Target, L-dopachrome isomerase from *Selaginella moellendorffii* (possibly one domain of it): MPTLNISTNVPLDGVSTSDILKDASRTVARVLGKPESYVMIIINGAVPISFGGSEEPAAYGELVSIGAISPDSNKKLSKAIAELLQSKLAVPPNRFYIKFYDVKGSNFGWNGSTF

Starting binder, an antibody Fv with heavy chain VH and light chain VL: VH: QVQLQETGGGLVQPGGSMKISCVTSGFDFSKAFMSWVRQSPGKGLEWVAEIVKLISEITTYYAPSVKGRFTVSRDDSQNMVYLQMNNLRAEDTGIYYCAQLNDKILTFDYWGQGTTVTVSS VL: DIVLTQTPLTLPVSPGQRATISCRASQSITDDFIIFLNWYQQKPGQPPKLLVHAGSKLASGVPARFSGSGSGTDFTLTIHPVEPEDFATYYCQQNYKGRVTFGGGTKLEIK

The two are predicted to dock like this:
């Protein structure tokens, strides 16, 4: 049920998105203490983004989870995902925002029902 | 075929040090969650430590009973996991297993045969 | 850390009977839908072998005579019918919030 959705203005042509998806998935699972089999990672490339009036490489992420959201886990994930995007997409950490959402199971659908 | 083999166990005096090793094969070690789990005759199974490389950073975790005394490390070029054990106590006596965590479902799927560490005068 | 208490410590049963092994956690290890409780079987001279994960899901190759149930703090492993090869020690294990602990074990013995 943890879902990380990332948008970036960096084109993904020629990028190993499989590596990004795998690394993000394992990291989100471990930091949140959840089985990776419940983790979803979405990455959207070539999205128009302006940050500080500049179109230089930037990204925005949202992480939705049923529980496991805390100041400590948020710091760890913010650092880890920023490092991943810098390494794989050359997005500077100071041009990356990520927001964390703690949701109820009843507000999260899966398998034709809710959690 | 997944194989895990521990070596380096033996007799050590209280307060002493020992390093044990686990050689692995048959899986992508660079992505693996590796753990040390020990078993004593009276206490059963006790998780000791975990090591994994997440993104580009080595991450380690320790049980409270060993934190500050034990250090887990890895050598990806040799597919090896190590456990450095310092300031050993009688309660550290046991069989030390190397185990691989399946992080998809949070289960220990593969275990070595273990190496025995005995802390005794 | 979360303490897992298994009862009984020793369980004598005859082949063909039902064996019921209990595991109680010192705090809830269920997080809405996720159950962070596994069961392992260990025979002498061997490492543990996974039987059940997520409270009730059988590992590959495990016979249907094994079943797991429970949630929150109270969990049960049931073996019915007990076969001669099932005499072994059984451990519950939790990994709630990334911290692993094991129960003390239950030895299933021939009656």
């Amino acid at each position: 049920m943890p879902t990380l959705n990332i948008s970036t203005n960096v084109p993904l042509d020629g990028v190993s998105t499989s590596d990004i998806l795998k690394d993000a998935s394992r990291t989100v699972a471990r930091v949140l203490g959840k089985p990776e089999s419940y983790v979803m990672i979405i990455i959207n490339g070539a999205v128009p983004i302006s940050f500080g009036g500049s179109e230089e490489p930037a990204a925005y992420g949202e992480l939705v989870s049923i529980g496991a959201i805390s100041p400590d886990s948020n710091k760890k994930l913010s650092k880890a995902i920023a490092e991943l995007l810098q390494s794989k997409l050359a997005v500077p950490p100071n041009r990356f925002y990520i927001k964390f959402y703690d949701v109820k199971g009843s507000n999260f659908g899966w398998n034709g029902s809710t959690f | 075929q997944v194989q895990l083999q521990e070596t380096g166990g033996g007799l050590v005096q209280p307060g002493g040090s020992m390093k044990i090793s686990c050689v692995t094969s048959g899986f992508d070690f660079s992505k693996a969650f590796m753990s040390w789990v020990r078993q004593s005759p009276g206490k059963g199974l006790e998780w000791v430590a975990e090591i994994v490389k997440l993104i580009s950073e080595i991450t380690t975790y320790y049980a409270p009973s060993v934190k500050g005394r034990f250090t887990v490390s890895r050598d990806d070029s040799q597919n090896m996991v190590y456990l450095q054990m310092n300031n050993l106590r009688a309660e550290d006596t046991g069989i030390y297993y190397c185990a691989q965590l399946n992080d998809k479902i949070l289960t220990f799927d593969y275990w070595g045969q273990g190496t025995t560490v005995t802390v005794s005068s | 850390d979360i303490v897992l208490t298994q009862t009984p410590l020793t369980l004598p049963v005859s082949p063909g009977q039902r064996a019921t092994i209990s595991c109680r956690a010192s705090q809830s290890i269920t997080d809405d839908f996720i159950i962070f409780l596994n069961w392992y079987q260990q025979k002498p001279g061997q490492p543990p072998k996974l039987l059940v994960h997520a409270g009730s899901k059988l590992a590959s190759g495990v016979p249907a005579r094994f079943s797991g149930s429970g949630s929150g703090t109270d969990f049960t492993l049931t073996i019915h019918p007990v076969e001669p090869e099932d005499f072994a020690t059984y451990y519950c294990q939790q990994n709630y919030k990334g911290r692993v602990t094991f129960g003390g074990g239950t030895k299933l013995e021939i009656k």

Binder residues carry the prefix H: or L:, for the heavy or light chain; residues without a prefix belong to the target. Numbering runs sequentially along each chain shown.

The binding site combines helices and loops. The helical part includes Asp23, Arg26, Thr27, Arg30, Glu36, Ser37 and Tyr38, with Lys79, Ala80, Glu83 and Leu84 further along the chain. The loops contribute Met1, Gly33, Lys34, Pro35, Ile66, Gly105 and the tail residues Ser113, Thr114 and Phe115. Positive, negative and greasy patches therefore lie close together.

The structures are models, and every verdict on binding is likewise computed, from how a structure prediction model rated the interface; nothing here is measured. Each design is compared with the working design, the best one so far.

## H:Leu106 to Arg

Is H:Leu106 to Arg, in CDR-H3, predicted to be harmful or helpful to the complex with the target?

Harmful, by prediction, so the working design keeps Leu. H:Leu106 rests against Lys34 and Pro35. Arg still touches both, but its positive charge now sits near Arg30. Elsewhere, H:Asp103 loses a salt bridge with Arg26 and L:Ile34 loses its contact with Lys34, while the backbone of H:Lys53 gains a hydrogen bond to Arg26. A likely reason for the result is repulsion, since this patch of the target is already positive.

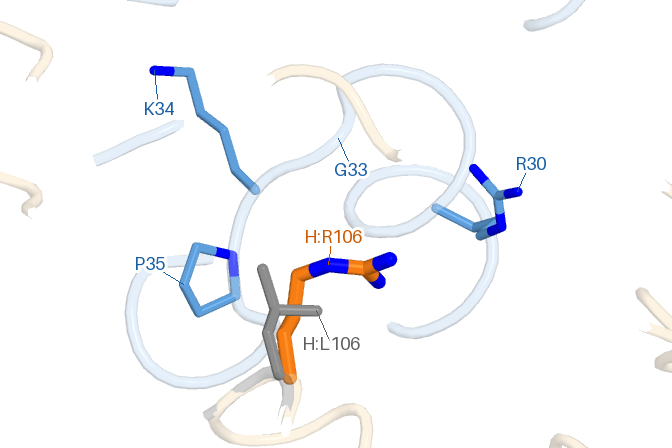
H:Leu106 to Arg, with the old side chain in gray, the new one in orange and target residues Arg30, Gly33, Lys34 and Pro35 in blue. Each close-up shows one of several predicted models, with close polar atoms joined by dashes; the text counts only contacts that most of the models share.

## H:Lys104 to Thr

True or false: H:Lys104 to Thr, in CDR-H3, is predicted to strengthen binding to the target.

False; predicted binding gets weaker, and Lys stays. H:Lys104 forms a salt bridge with Glu36, while its backbone hydrogen-bonds with Ser37. Thr keeps the backbone bonds and touches Ser37, but the salt bridge is gone. Thr is short and uncharged, so it probably cannot make up for the lost charge pair.

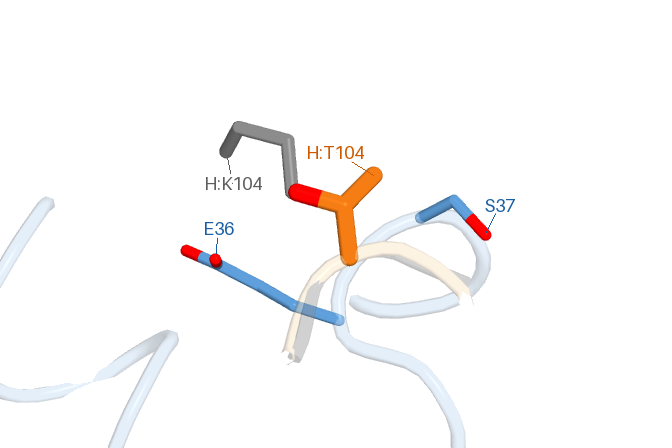
H:Lys104 to Thr, shown with target residues Glu36 and Ser37.

## H:Lys104 to Phe

Does H:Lys104 to Phe weaken or strengthen predicted binding to the target?

It strengthens it, according to the model, and Phe104 joins the working design. The salt bridge with Glu36 is lost here too, and the backbone bonds with Ser37 again remain. The difference is that Phe lies against both Glu36 and Ser37, whereas Thr touches only Ser37. The larger side chain probably repays the lost charge pair with broader contact. H:Asp103 loses its salt bridge with Arg26, L:Ile34 lets go of Lys34, and the backbone of H:Lys53 gains a bond to Arg26. The same shifts accompany H:Leu106 to Arg, which fares worse, so they do not explain the gain.

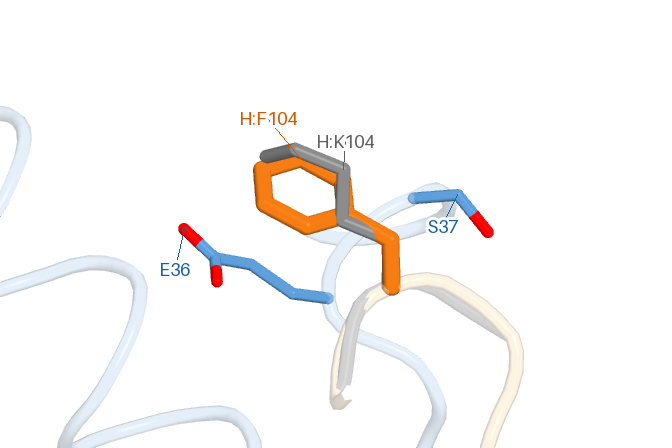
H:Lys104 to Phe, shown with target residues Glu36 and Ser37.

## L:Asp32 to Glu

Is L:Asp32 to Glu, in CDR-L1, predicted to be harmful or helpful to the complex with the target?

Neither; the prediction is roughly neutral, and the working design keeps Asp. L:Asp32 sits against Ile66. Glu has the same charge and a longer side chain; it gives up Ile66 and hydrogen-bonds to the backbone of Gly105 instead. One modest contact replaces another, which may be why the two roughly balance.

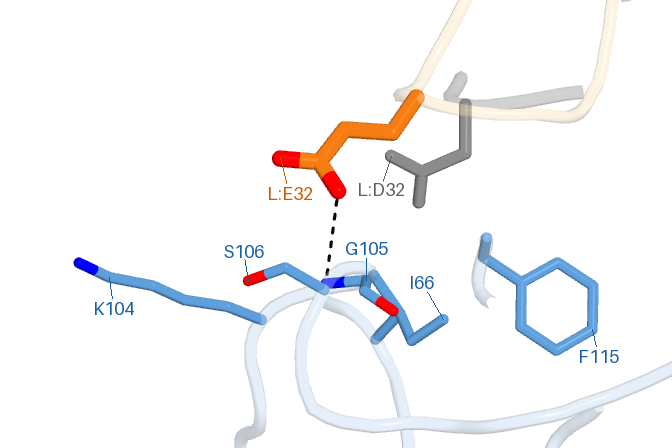
L:Asp32 to Glu, shown with target residues Ile66, Lys104, Gly105, Ser106 and Phe115.

## L:Asp31 to Leu

True or false: L:Asp31 to Leu, in CDR-L1, is predicted to strengthen binding to the target.

False; predicted binding becomes far weaker, and Asp stays. L:Asp31 forms a salt bridge with Lys34. Leu only grazes that lysine, and no other contact changes notably. Leu has no charge to offer Lys34, so the lost salt bridge is the probable cause of this large drop.

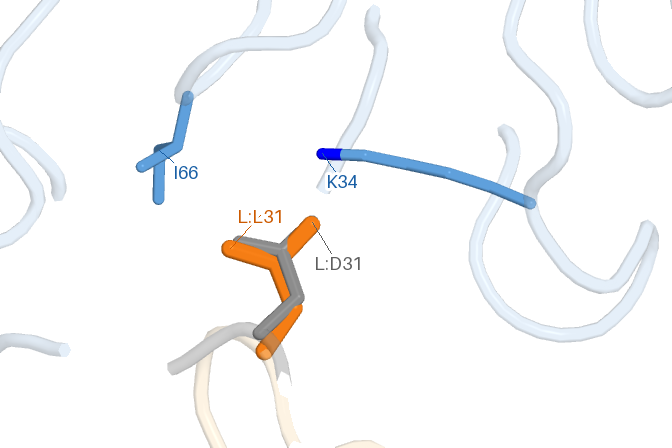
L:Asp31 to Leu, shown with target residues Lys34 and Ile66.

## H:Leu54 to Tyr with H:Ile55 to Tyr

Do H:Leu54 to Tyr and H:Ile55 to Tyr, neighbors in CDR-H2, together weaken or strengthen predicted binding to the target?

They weaken it, by a large margin in the model, and neither is kept. In the working design, H:Leu54 lies on Arg26 and Arg30, while H:Ile55 nestles against Thr27, Ala80 and Leu84. With both tyrosines in place, the model cannot settle on a trustworthy arrangement, so there are no new contacts to interpret. Two bulkier, more polar side chains may simply suit this surface poorly. The mutations come as a pair, so the damage cannot be assigned to either one.

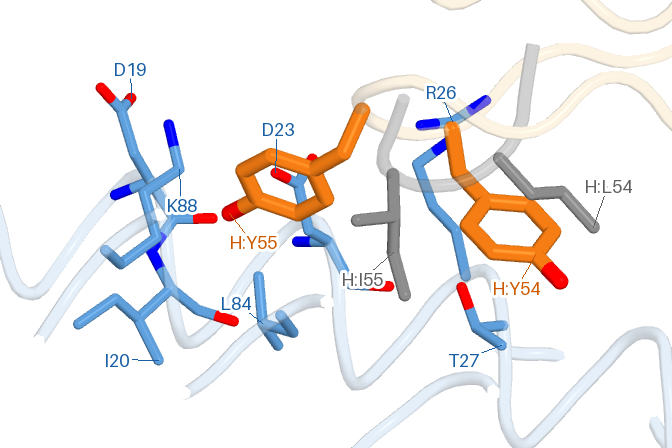
H:Leu54 to Tyr and H:Ile55 to Tyr, laid onto the earlier design's pose, with target residues Asp19, Ile20, Asp23, Arg26, Thr27, Leu84 and Lys88.

## L:Phe33 to Tyr with L:Gly98 to Ser

Is the pair L:Phe33 to Tyr, in CDR-L1, and L:Gly98 to Ser, in CDR-L3, predicted to be harmful or helpful to the complex with the target?

Harmful, by prediction, and both mutations are dropped. Yet the local contacts look richer. L:Phe33 touches Phe115; Tyr keeps that contact, adds Ile66 and Gly105, and hydrogen-bonds to the backbone of Phe115. L:Gly98 only brushes Arg30 and Gly33, while Ser hydrogen-bonds to Arg30. L:Ile34 also regains Lys34. The one listed loss is the salt bridge between H:Glu57 and Lys79, which may contribute, but the contacts do not really account for the verdict.

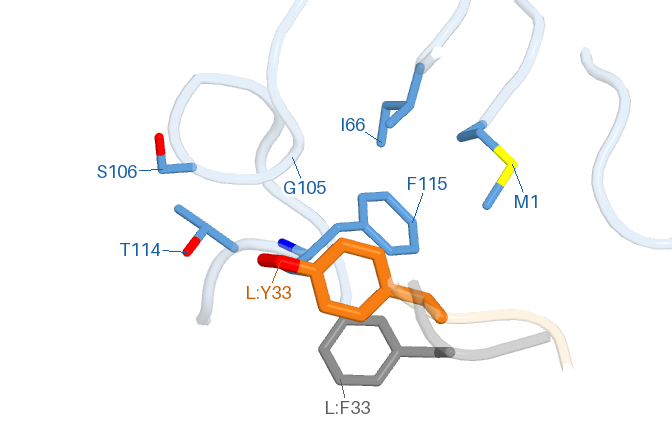
L:Phe33 to Tyr, shown with target residues Met1, Ile66, Gly105, Ser106, Thr114 and Phe115.

## L:Phe33 to Lys with L:Phe36 to Tyr

True or false: L:Phe33 to Lys and L:Phe36 to Tyr, both in CDR-L1, are together predicted to strengthen binding to the target.

True; predicted binding improves, and both mutations enter the working design. L:Phe33 touches Phe115. Lys keeps that contact and adds a side-chain hydrogen bond to the backbone of Thr114. L:Phe36 rests on Pro35, and Tyr does the same. The new polar contact at L:33 may be what helps, but the two mutations are never tested apart, so the gain belongs to the pair.

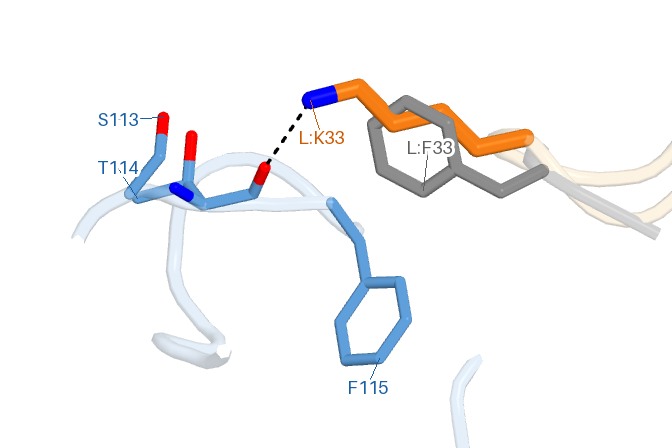
L:Phe33 to Lys, shown with target residues Ser113, Thr114 and Phe115.

## H:Glu50 to Asp with H:Leu106 to Met

Does the pair H:Glu50 to Asp, in CDR-H2, and H:Leu106 to Met, in CDR-H3, weaken or strengthen predicted binding to the target?

It weakens it, and the predicted loss is large; the working design keeps Glu and Leu. H:Glu50 both pairs its charge with Arg30 and lies against it. Asp keeps the salt bridge but loses the packing, perhaps because it is shorter. Met extends the H:106 contact from Pro35 to Gly33 and Lys34. Elsewhere, H:Asp103 regains a salt bridge with Arg26, while H:Lys31 loses its packing on Arg26 and the backbone of H:Lys53 loses its bond there. The two mutations' shares of the loss cannot be separated.

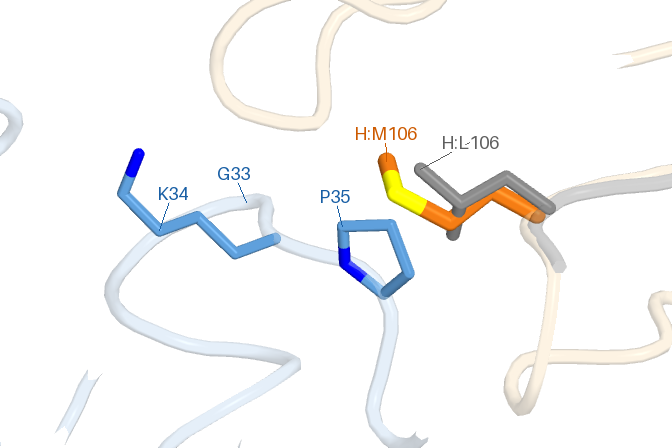
H:Leu106 to Met, shown with target residues Gly33, Lys34 and Pro35.

## H:Ser30 to Met

Is H:Ser30 to Met, in CDR-H1, predicted to be harmful or helpful to the complex with the target?

Neither; the model calls it roughly neutral, and Ser remains. H:Ser30 has no lasting contact with the target, and Met does little more than graze Arg26. A side chain this marginal to the interface probably has little to gain or lose.

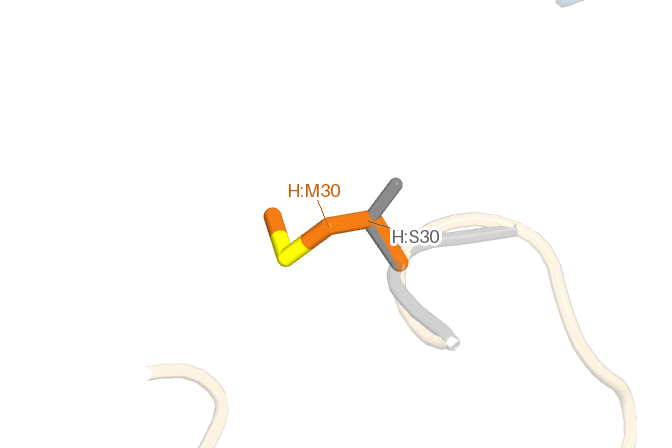
H:Ser30 to Met, with no target residue close enough to be drawn.

## L:Asp32 to Thr with L:Gly98 to Ser

True or false: L:Asp32 to Thr, in CDR-L1, and L:Gly98 to Ser, in CDR-L3, are together predicted to strengthen binding to the target.

False; predicted binding is essentially unchanged, and neither mutation is carried forward. L:Asp32 now touches Ile66 and Phe115, and Thr keeps only Phe115. L:Gly98 again trades glancing contact for a serine hydrogen bond to Arg30. A small loss and a small gain may cancel, though the pair cannot show this. The same serine bond also appears beside L:Phe33 to Tyr, in a design predicted to be worse, so it is no guarantee of improvement.

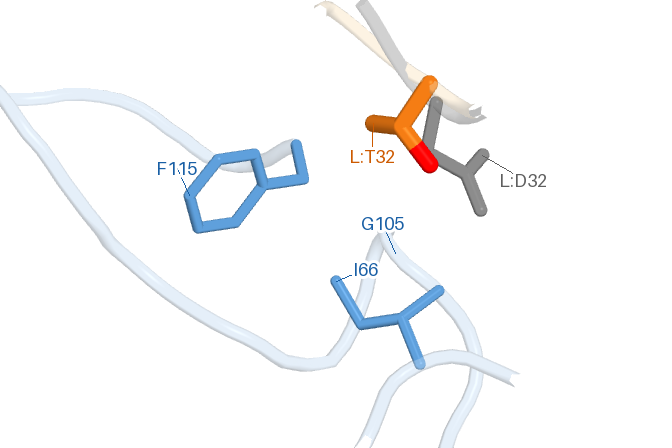
L:Asp32 to Thr, shown with target residues Ile66, Gly105 and Phe115.

## H:Glu50 to Arg with L:Lys33 to Phe

Does the pair H:Glu50 to Arg, in CDR-H2, and L:Lys33 to Phe, in CDR-L1, weaken or strengthen predicted binding to the target?

It weakens it, with a large predicted loss, so Glu50 and Lys33 both stay. H:Glu50 holds Arg30 through charge and packing; Arg in its place has no steady contact. Like charges repel, which probably makes Arg a poor partner for Arg30. At L:33, Phe keeps Phe115 but loses the hydrogen bond to the backbone of Thr114. Nearby, backbone bonds from H:Lys31 and H:Lys53 move from Arg26 to Arg30, H:Val52 picks up Arg30, and H:Leu54 loses Arg26. How much each mutation costs is unresolved.

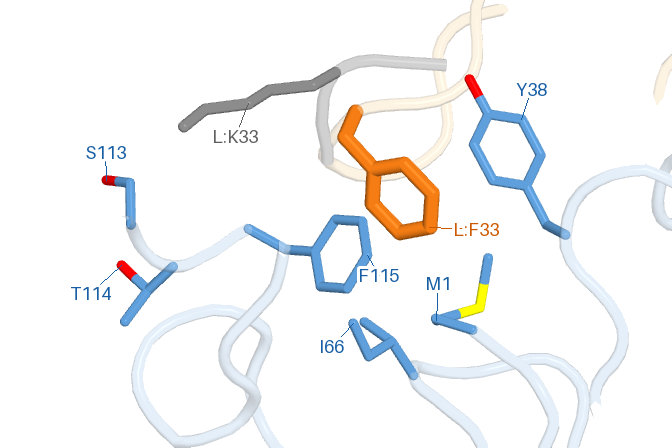
L:Lys33 to Phe, shown with target residues Met1, Tyr38, Ile66, Ser113, Thr114 and Phe115.

## H:Ile55 to Phe with L:Asn95 to Tyr

Is the pair H:Ile55 to Phe, in CDR-H2, and L:Asn95 to Tyr, in CDR-L3, predicted to be harmful or helpful to the complex with the target?

Harmful, by prediction, and the working design is unchanged. H:Ile55 sits on Thr27, Ala80 and Leu84. Phe holds Leu84 but trades the other two for Asp23, Ser87 and Lys88. L:Tyr95 still makes only glancing contact, as Asn did. Meanwhile H:Lys31 loses both its salt bridge with Asp23 and its packing on Arg26. H:Phe33 gains Arg26, H:Asp103 regains its salt bridge there, and H:Phe104 gains a backbone bond with Glu36. The larger Phe may disturb the neighboring contacts, but the pairing leaves that uncertain.

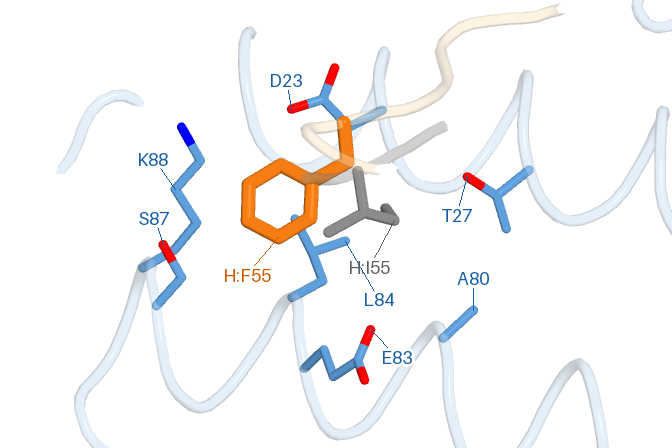
H:Ile55 to Phe, shown with target residues Asp23, Thr27, Ala80, Glu83, Leu84, Ser87 and Lys88.

## H:Leu106 to Phe with L:Asp32 to Gly

True or false: H:Leu106 to Phe, in CDR-H3, and L:Asp32 to Gly, in CDR-L1, are together predicted to strengthen binding to the target.

False; predicted binding gets weaker, and both mutations are set aside. Phe widens the H:106 contact from Pro35 to Gly33 and Lys34. L:Asp32 touches Ile66 and Phe115, but Gly merely skims Phe115. L:Lys33 gains a hydrogen bond to Ser113, and H:Asp103 loses its packing on Glu36. Having no side chain, Gly probably cannot replace what Asp touched, though Phe106 may share the blame.

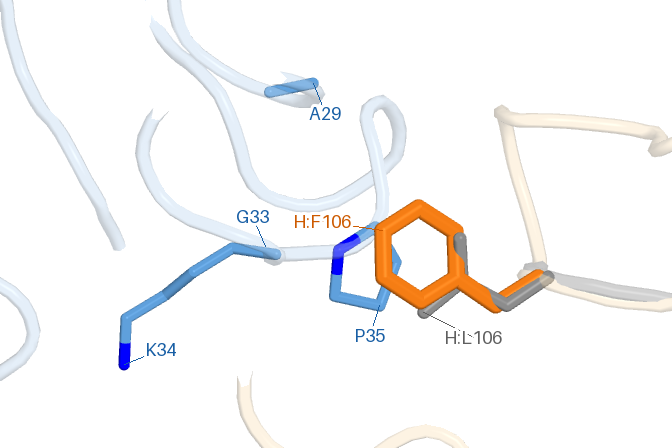
H:Leu106 to Phe, shown with target residues Ala29, Gly33, Lys34 and Pro35.

## H:Asp103 to Ser

Does H:Asp103 to Ser, in CDR-H3, weaken or strengthen predicted binding to the target?

It strengthens it, in the model's estimate, and Ser103 is carried forward. H:Asp103 shares a backbone hydrogen bond with Glu36 and packs against it, but the two negative charges sit close together. Ser keeps the backbone bond and adds another hydrogen bond to Glu36. Removing the like charge is the likely benefit.

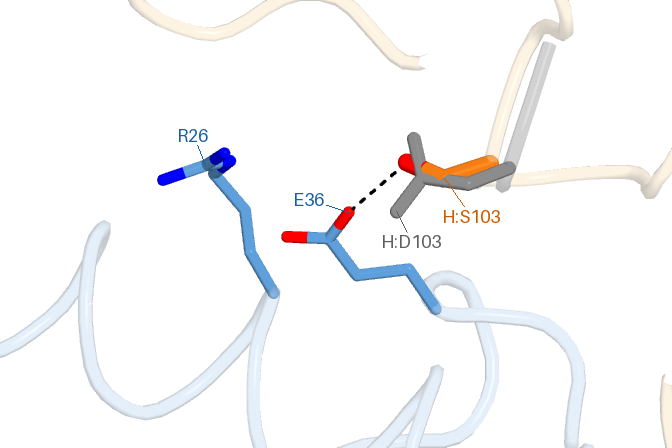
H:Asp103 to Ser, shown with target residues Arg26 and Glu36.

## The overall best

The last working design is the overall best, predicted to bind far better than the starting antibody. It carries H:Asp103 to Ser, H:Lys104 to Phe, L:Phe33 to Lys and L:Phe36 to Tyr.

Final binder: VH: QVQLQETGGGLVQPGGSMKISCVTSGFDFSKAFMSWVRQSPGKGLEWVAEIVKLISEITTYYAPSVKGRFTVSRDDSQNMVYLQMNNLRAEDTGIYYCAQLNSFILTFDYWGQGTTVTVSS VL: DIVLTQTPLTLPVSPGQRATISCRASQSITDDKIIYLNWYQQKPGQPPKLLVHAGSKLASGVPARFSGSGSGTDFTLTIHPVEPEDFATYYCQQNYKGRVTFGGGTKLEIK

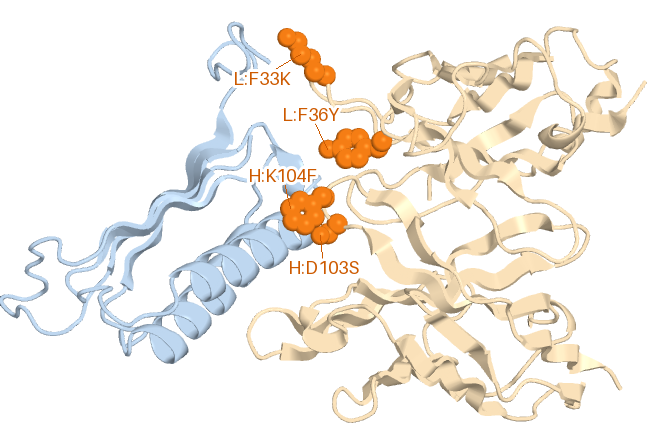
The whole final complex, with the target in pale blue, the binder in pale orange and the side chains that differ from the start as orange spheres.

## What this target wants from a binder

The predictions favor matching charge closely. Lys34 wants an acid at L:31, where Leu alone is costly. Arg30 appears to want Glu at H:50; Asp and Arg both accompany large losses, though each arrives with a second mutation. In the final model H:Lys31 pairs with Asp23 and H:Glu57 with Lys79, but neither residue is ever mutated, so their importance is only suggested.

Around Glu36 and Ser37, the predictions favor a large aromatic at H:104 over Lys or Thr, and a small, uncharged, polar Ser at H:103 over Asp. An acid facing Glu36 is best avoided.

Greasy contacts matter too. H:Leu106 rests on Pro35, and Arg there is unfavorable by itself; Met and Phe fare no better, but only in mixed pairs. H:Leu54 and H:Ile55 cover the helices, and the aromatic replacements tried there all sit in weaker designs, again never alone.

Near the target's tail, Lys at L:33 together with Tyr at L:36 is favored over the original two phenylalanines. L:32 tolerates Glu, and apparently Thr, while Gly is doubtful. H:30 seems to matter little. A final caution is that extra contacts do not ensure a better prediction: L:Phe33 to Tyr with L:Gly98 to Ser gains several and still ranks lower.